# Side-chain substitutions in a minibinder against a DUF1330 domain-containing protein

The target was a DUF1330 domain-containing protein from Pseudomonadota.

Target sequence: MSAYVVMIRDRINDNTELETYRHMAPRAREGHAVTSLASYGALEVLEGAPADGVVILQFPSMEDARRWYDSPYYQAARAHRRLAADYRVLIVDGVADTNGTAH

Starting binder sequence: QVDVEETAEVMMEFFEGMSEEELEAFIRRAIKFERRQASTPEGRRDLRLTKQGLLRVAEKRFGERGREIFERALAA

Modelled complex:
């Protein structure tokens, strides 16, 4: 069973802080079981408010996602991210595995 | 659970070489931003954690002067 962090960037406010965050964020993944499923690739907003970037990260569980989010390195990076851009960040529990069987 | 002390240690890696004025400016911006978000329980938690972490960074960088610049930034 997987959990997902979805990060939606609505607008950039400070490119200097964004650059700092960009350098820090990859290091924050070290030591965590995380898979990047999408990272600021081309996107199309079909409905709703504008967004200019999306990140989707996969973790083994909600607990693992929260542990990463609360980790010292990510929290340090997050301080810059919050000044850099308007984001919506959420953790969502996934459905059972791709075969529909919970393990 | 956010570990404030360990988070501050990591922040030190990225704030090394920052002057007192630069750190004060960053603290002022961060606190102002988080205050605007503090209308919800989540926003109030973020403000508290930001204050705790940045105070610790200021103290680690500049000792008692760090606390003074933090207090000055808070009063803005």

All structures and binding effects described here were computed rather than measured, and experiments might show otherwise.

## Helices 1 and 2 against target Y73 and L83

The first mutant carried E13D, which shortened a glutamate in binder helix 1 that only grazed target Y73. In silico, the substitution lowered affinity for the target, and the starting design remained the parent sequence, the best design so far and the basis for the next mutant. D13 made no persistent contact with the target. Aspartate retains the charge of glutamate but is a methylene group shorter, so reduced reach may have mattered in this background, although so marginal a contact offered a weak explanation.

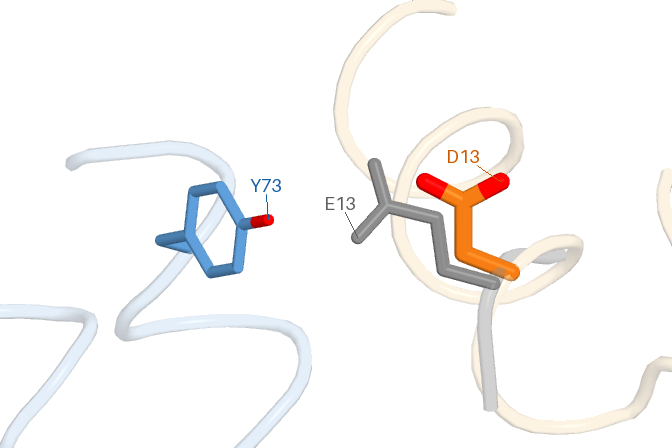
The E13D substitution beside target Y73, with the old side chain in gray, the new one in orange and the target residue in blue. Each close-up shows one of several predicted models, with close polar atoms joined by dashes; the description keeps to bonds found in a majority of the models.

In binder helix 2, A30T replaced an alanine that lay in light contact with target L83. The mutant was predicted to bind less avidly than the parent sequence and was discarded. T30 touched target L83 just as lightly, while binder F14 lost its packing against target Y73. Threonine is β-branched and less favorable in a helix than alanine, so it may have disturbed the binder's geometry without adding a useful contact.

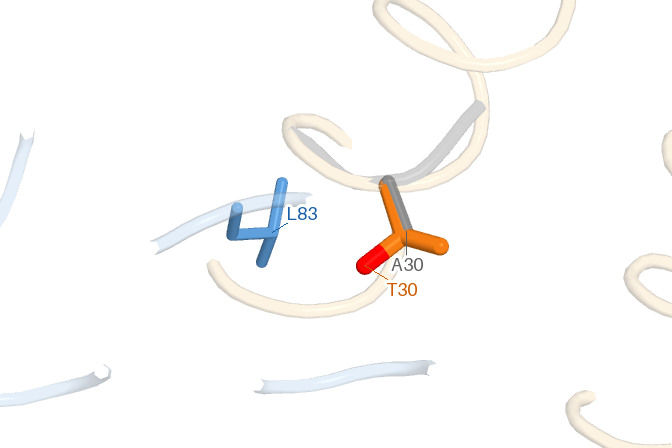
Binder substitution A30T, shown with target L83.

## Helix 2 and target R82

The next mutant combined E22K and F33Y, both in helix 2. Binder E22 had no lasting contact with the target, whereas F33 rested against target R82 and L83. Compared with the parent sequence, the double mutant was predicted to be the stronger binder, and both substitutions were carried forward. K22 also stayed clear of the target, and Y33 packed against target R82. Tyrosine preserves an aromatic face that can lie along an arginine and adds a hydroxyl suited to polar surroundings, while E22K makes the binder's net charge more positive. Either could have contributed, and their effects were not separated.

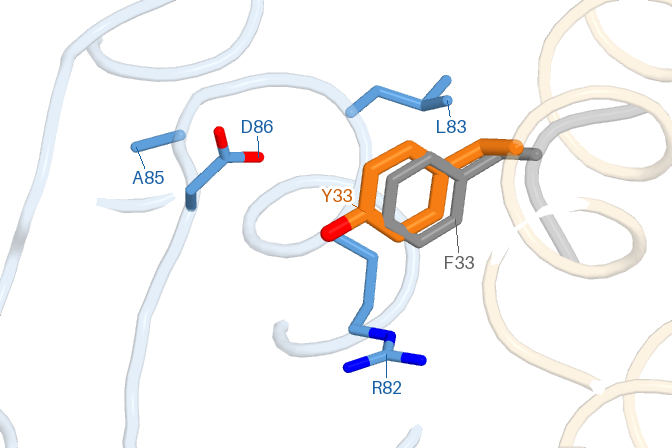
Binder substitution F33Y, shown with target R82, L83, A85 and D86.

E13I and Y33D were then introduced together, replacing the binder glutamate that skimmed target Y73 and the tyrosine that lay against target R82. Relative to the parent sequence, the pair made the modelled interaction much weaker, and neither was retained. I13 had no stable partner. D33 still packed against target R82 and formed both a salt bridge and a backbone hydrogen bond with it. Binder E34 gained a salt bridge to target R78, but binder R45 came close to the like-charged target R66. The added polar contacts may have failed to offset this repulsion, the missing ring and the cost of desolvating aspartate, although E13I could also have been responsible.

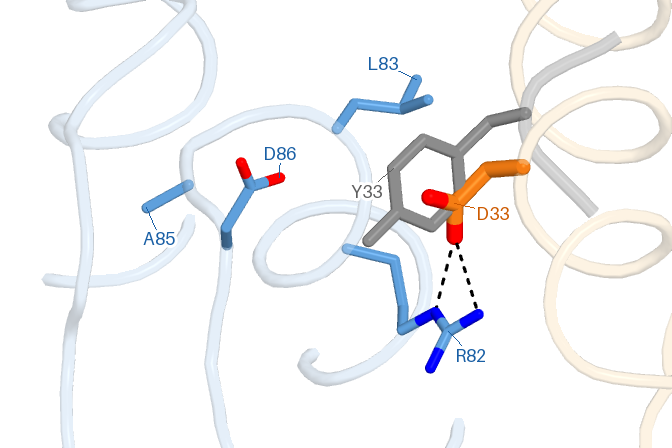
Binder substitution Y33D, shown with target R82, L83, A85 and D86.

Q37N shortened a helix 2 glutamine that made only glancing contact with target R82. In silico, affinity was essentially unaltered, and the parent sequence was kept. N37 brushed the same arginine, which suggested that the length of the amide side chain mattered little at this peripheral position.

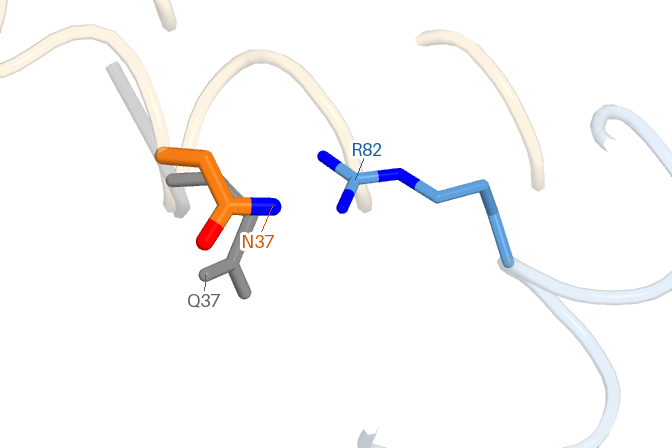
Binder substitution Q37N beside target R82.

E34D applied the same shortening to a binder glutamate that formed a salt bridge with target R82. This mutant was expected to bind less avidly than the parent sequence, so E34 stayed. D34 still formed the salt bridge, and no lost contact accounted for the result. The longer glutamate plausibly met the arginine with better geometry, and it is also a better helix former than aspartate.

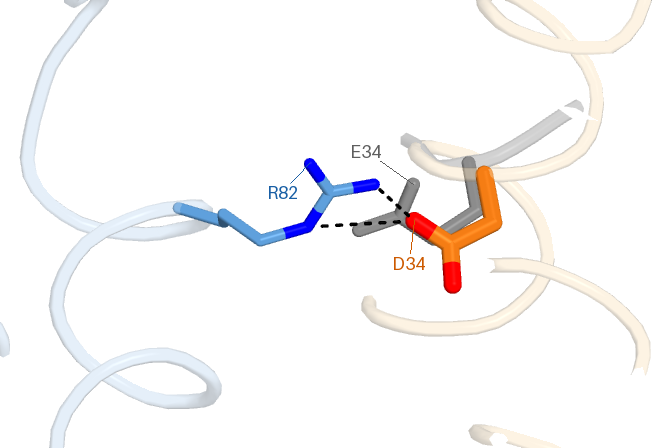
Binder substitution E34D beside target R82.

## Helix 1 at target P72, and helix 3

Early in binder helix 1, E6V replaced a glutamate that lay against target P72. Versus the parent sequence, the mutant was computed to be the weaker binder and was set aside. V6 packed against the same proline, so the contacts did not explain the difference. A short, β-branched hydrophobic residue may have suited this helical site less well than glutamate, which can pack through its methylene groups while leaving its charge in water.

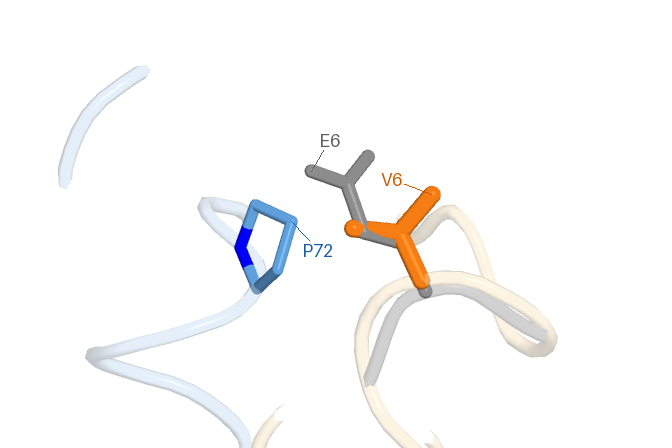
Binder substitution E6V, shown with target P72.

G53I placed a bulky side chain in binder helix 3, at a glycine that had no sustained contact with the target. The substitution strengthened the predicted interaction relative to the parent sequence, and it was carried forward alongside E22K and F33Y. I53 did not engage the target either, but binder M11 now packed against target A79 and binder Y33 formed a hydrogen bond with target D86. The effect was therefore probably indirect. Replacing a flexible glycine can stabilize a helix or fill space between helices, which may have held the binding face in a more favorable arrangement.

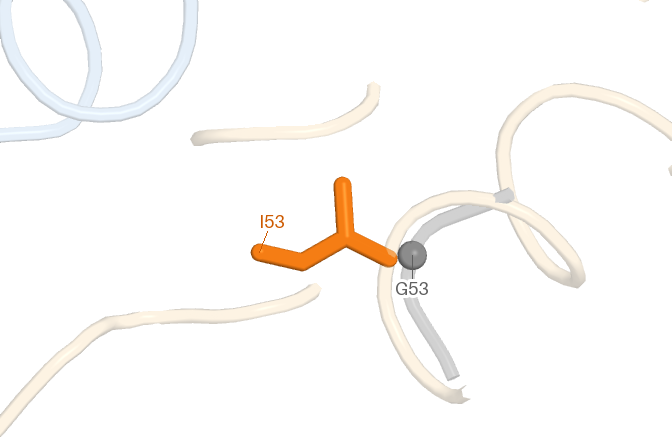
Binder substitution G53I, with no target residue near enough to be drawn.

## Salt bridges to target R82 and R27

E34L exchanged the binder glutamate paired with target R82 for a hydrophobic residue of similar size. In silico, the substitution lowered affinity sharply, and it was rejected. L34 scarcely reached target R82, and binder F15 lost its packing against target H80. Together with E34D, this suggested a graded requirement at position 34: shortening the acid was costly, and removing the charge appeared costlier still.

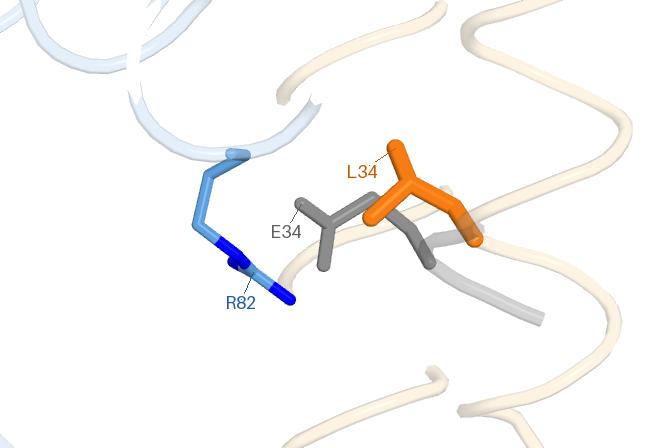
Binder substitution E34L beside target R82.

E13D was then examined in the current background, where binder E13 formed a salt bridge with target R27. The mutant was predicted to bind about as avidly as the parent sequence, which was left unchanged. D13 again had no persistent target contact. The salt bridge thus seemed to contribute little, as is common for ion pairs exposed to water, and the earlier penalty for E13D appeared to depend on the surrounding sequence.

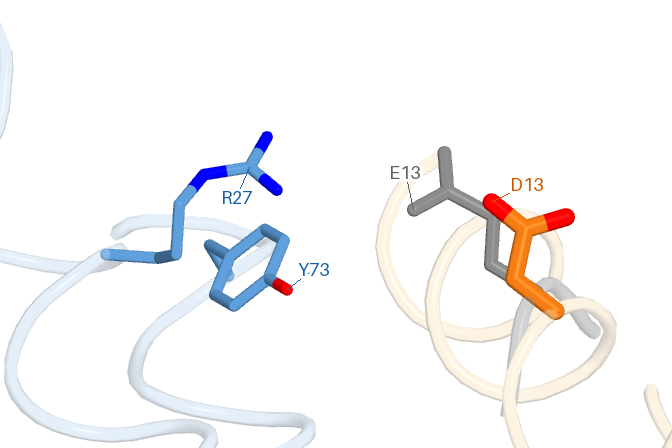
Binder substitution E13D, shown with target R27 and Y73.

## Helix 1 and the following loop against target Y73, A76 and H80

In the loop after binder helix 1, F15Y added a hydroxyl to a phenylalanine that rested on target H80. Against the parent sequence, this mutant was predicted to be the stronger binder, and it became the new parent. Y15 kept the packing and also formed a hydrogen bond with target H80. Elsewhere, binder E13 gained a hydrogen bond to target Y73, binder F14 packed against target H23, and binder R29 formed a salt bridge with target E17. The contacts of binder M11 with target A79 and of binder Y33 with target D86 disappeared. Histidine offers both a flat ring and hydrogen-bonding nitrogens, and tyrosine probably suited it by engaging both features.

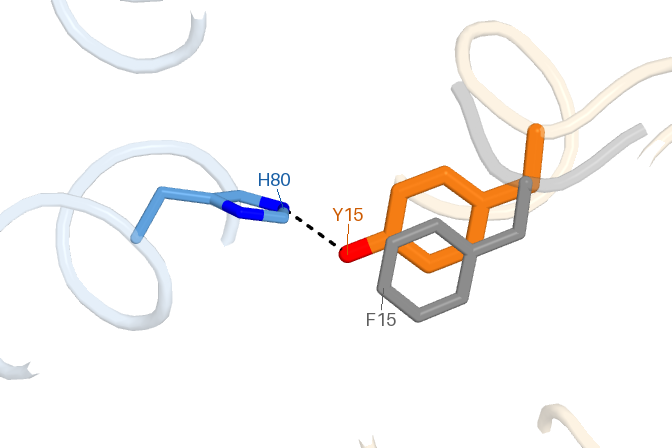
Binder substitution F15Y beside target H80.

M11I replaced a helix 1 methionine that packed against target A76. Relative to the parent sequence, it made the computed interaction far weaker, and methionine was retained. I11 still contacted target A76, while binder F14 lost contact with target H23, changes that seemed too small to explain so large an effect. A flexible, unbranched chain may have fitted over the small alanine in a way that isoleucine, with its bulk close to the backbone, could not.

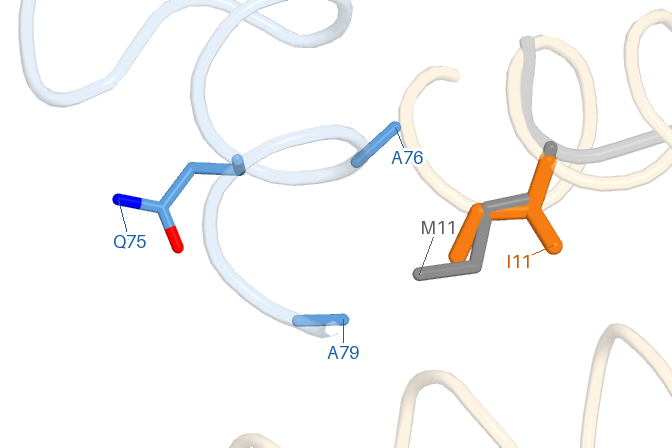
Binder substitution M11I, shown with target Q75, A76 and A79.

F14Y added a hydroxyl to the binder ring that lay against target H23, M24 and Y73. In silico, the substitution left affinity about the same, and it was not adopted. Y14 packed only against target M24, while binder E13 gained packing against target Y73. The rearranged contacts may have roughly compensated for one another. Unlike the hydroxyl at position 15, this one found no hydrogen-bonding partner on the target.

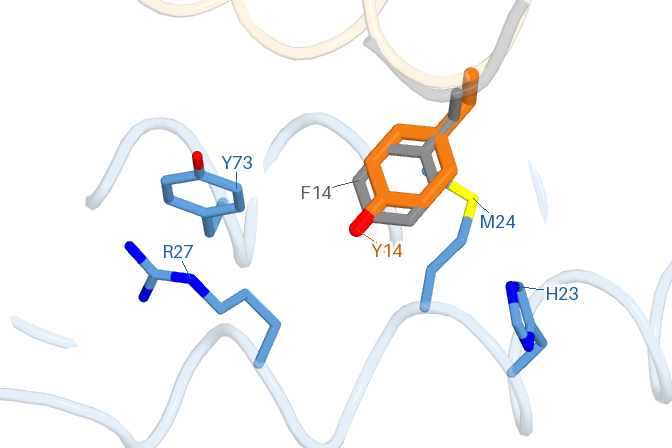
Binder substitution F14Y, shown with target H23, M24, R27 and Y73.

E13R reversed the charge of the binder glutamate that was now hydrogen-bonded to target Y73. The mutant was expected to bind about as avidly as the parent sequence, so E13 was kept. R13 also formed a hydrogen bond with target Y73. A long polar side chain of either charge could apparently serve here, consistent with the limited value of the earlier salt bridge to target R27.

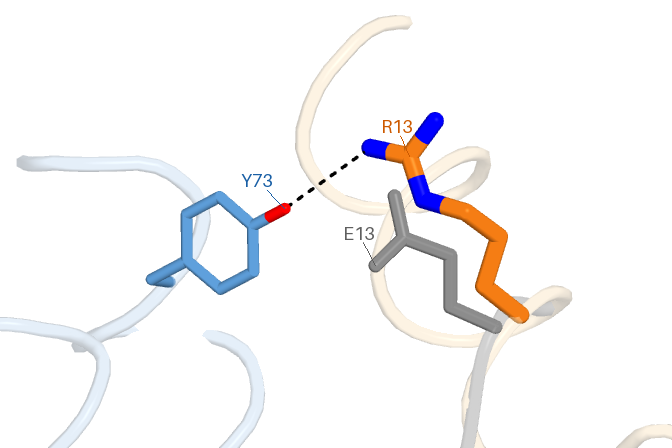
Binder substitution E13R beside target Y73.

Y15L removed the binder ring and hydroxyl that had packed against and hydrogen-bonded to target H80. Versus the parent sequence, the mutant was modelled as the weaker binder and was dropped. L15 made only slight contact with the histidine. Binder M11 regained target A79, but binder F14 lost its packing against target H23 and Y73, and binder R29 lost its salt bridge to target E17. Hydrophobicity alone seemed insufficient at position 15, where tyrosine may also have helped to align the neighboring helices.

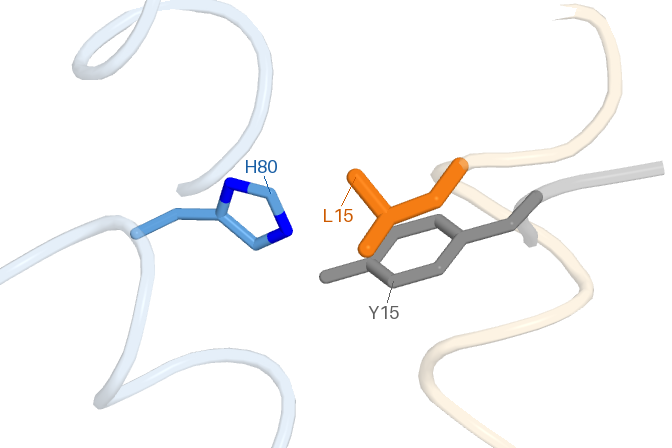
Binder substitution Y15L beside target H80.

## The N-terminal loop and the target surface from D70 to H80

V2L was combined with the reversion Y15F. Binder V2, in the N-terminal loop, sat against target D70 and Q75, and binder Y15 engaged target H80 through its ring and hydroxyl. Together the substitutions made the predicted interaction much weaker than that of the parent sequence, and neither was kept. L2 contacted target Q75 but not D70, and F15 packed against target H80 without the hydrogen bond. Binder M11 gained contact with target A79, whereas binder E13, F14 and Y33 lost their respective interactions with target Y73, H23 and L83. Undoing F15Y probably accounted for part of the decline. Leucine may have added to it, but V2L was not examined alone.

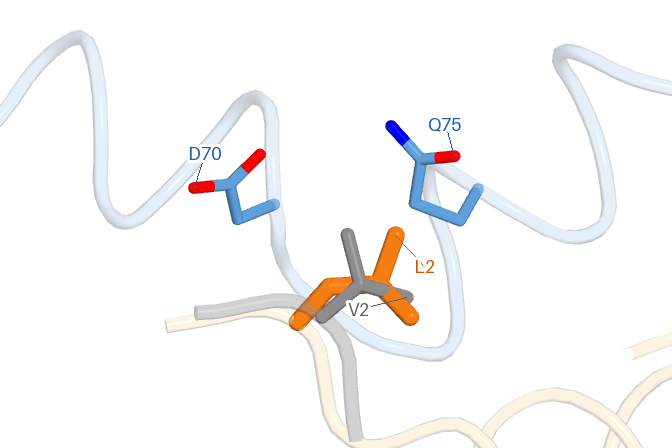
Binder substitution V2L, shown with target D70 and Q75.

Another mutant paired V2M with V10E. Binder V2 contacted target D70 and Q75, and binder V10, in helix 1, nestled against target P72, Y73 and A76. In silico, the pair greatly lowered affinity, and the parent sequence stood. The binder shifted on the target, leaving M2 without a stable contact and E10 only grazing target R27 and Y73. Binder V4 moved onto target P72, and binder T7 left target Q75 for P72 and Y73. Binder E6 lost its packing against target P72, and binder E13 its hydrogen bond to target Y73. A carboxylate on a largely nonpolar patch was a plausible cause of the displacement, although its effect could not be separated from that of V2M.

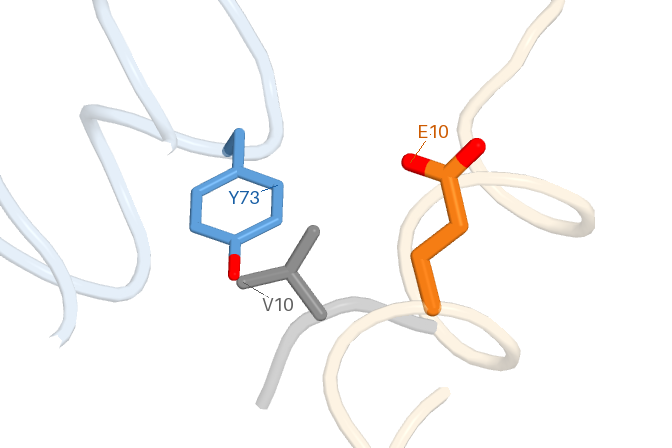
Binder substitution V10E beside target Y73, with the old binder superimposed on the new pose.

## The interface as a whole

The best design overall carried F15Y, E22K, F33Y and G53I. It was predicted to bind far better than the starting design, and its interface was modelled with confidence.

Final binder sequence: QVDVEETAEVMMEFYEGMSEEKLEAFIRRAIKYERRQASTPEGRRDLRLTKQILLRVAEKRFGERGREIFERALAA

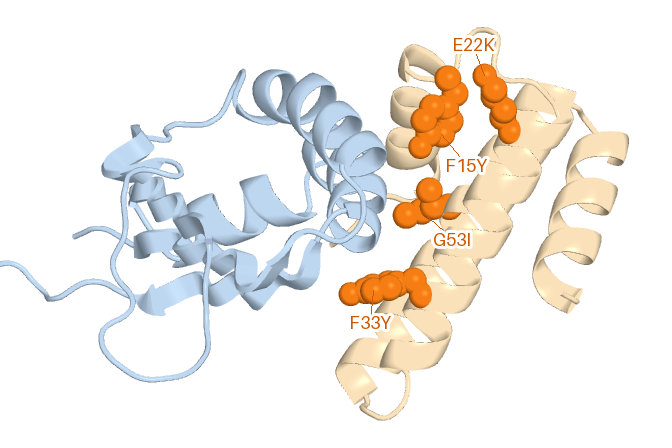
The whole final complex, with the target in pale blue, the binder in pale orange and the side chains that differ from the start as orange spheres.

The predictions favored a binder that covered the target surface from D70 to L83 with a mixture of nonpolar, aromatic and charged side chains. At one end, binder V2 met target D70 and Q75, while binder E6, T7, V10 and M11 covered target P72, Y73, Q75 and A76. Glutamate was preferred to valine at position 6, and methionine was strongly preferred to isoleucine at position 11. The valines at positions 2 and 10 seemed worth preserving, though that evidence came only from double mutants. In the middle, either phenylalanine or tyrosine served at binder position 14 against target M24, while target H80 favored a tyrosine at position 15 that could both pack and form a hydrogen bond.

At the other end, binder F26 lay against target H80 and L83, and binder Y33 against target R82 and L83. Complementary charges surrounded these rings: binder R29 paired with target D14 and E17, binder D46 with target R78 and R82, and binder E34 with target R82. Of these charged positions only 34 was varied, and it favored both the charge and the length of glutamate. Away from the interface, isoleucine was preferred to glycine at binder position 53, whereas positions 13 and 37 tolerated some polar replacements without gain.

The predictions argued against β-branched replacements at binder positions 6, 11 and 30, against shortening or neutralizing E34, and against removing the ring at position 15. More tentatively, they also argued against placing acids at the packing positions 10 and 33, even where an acid formed a new salt bridge.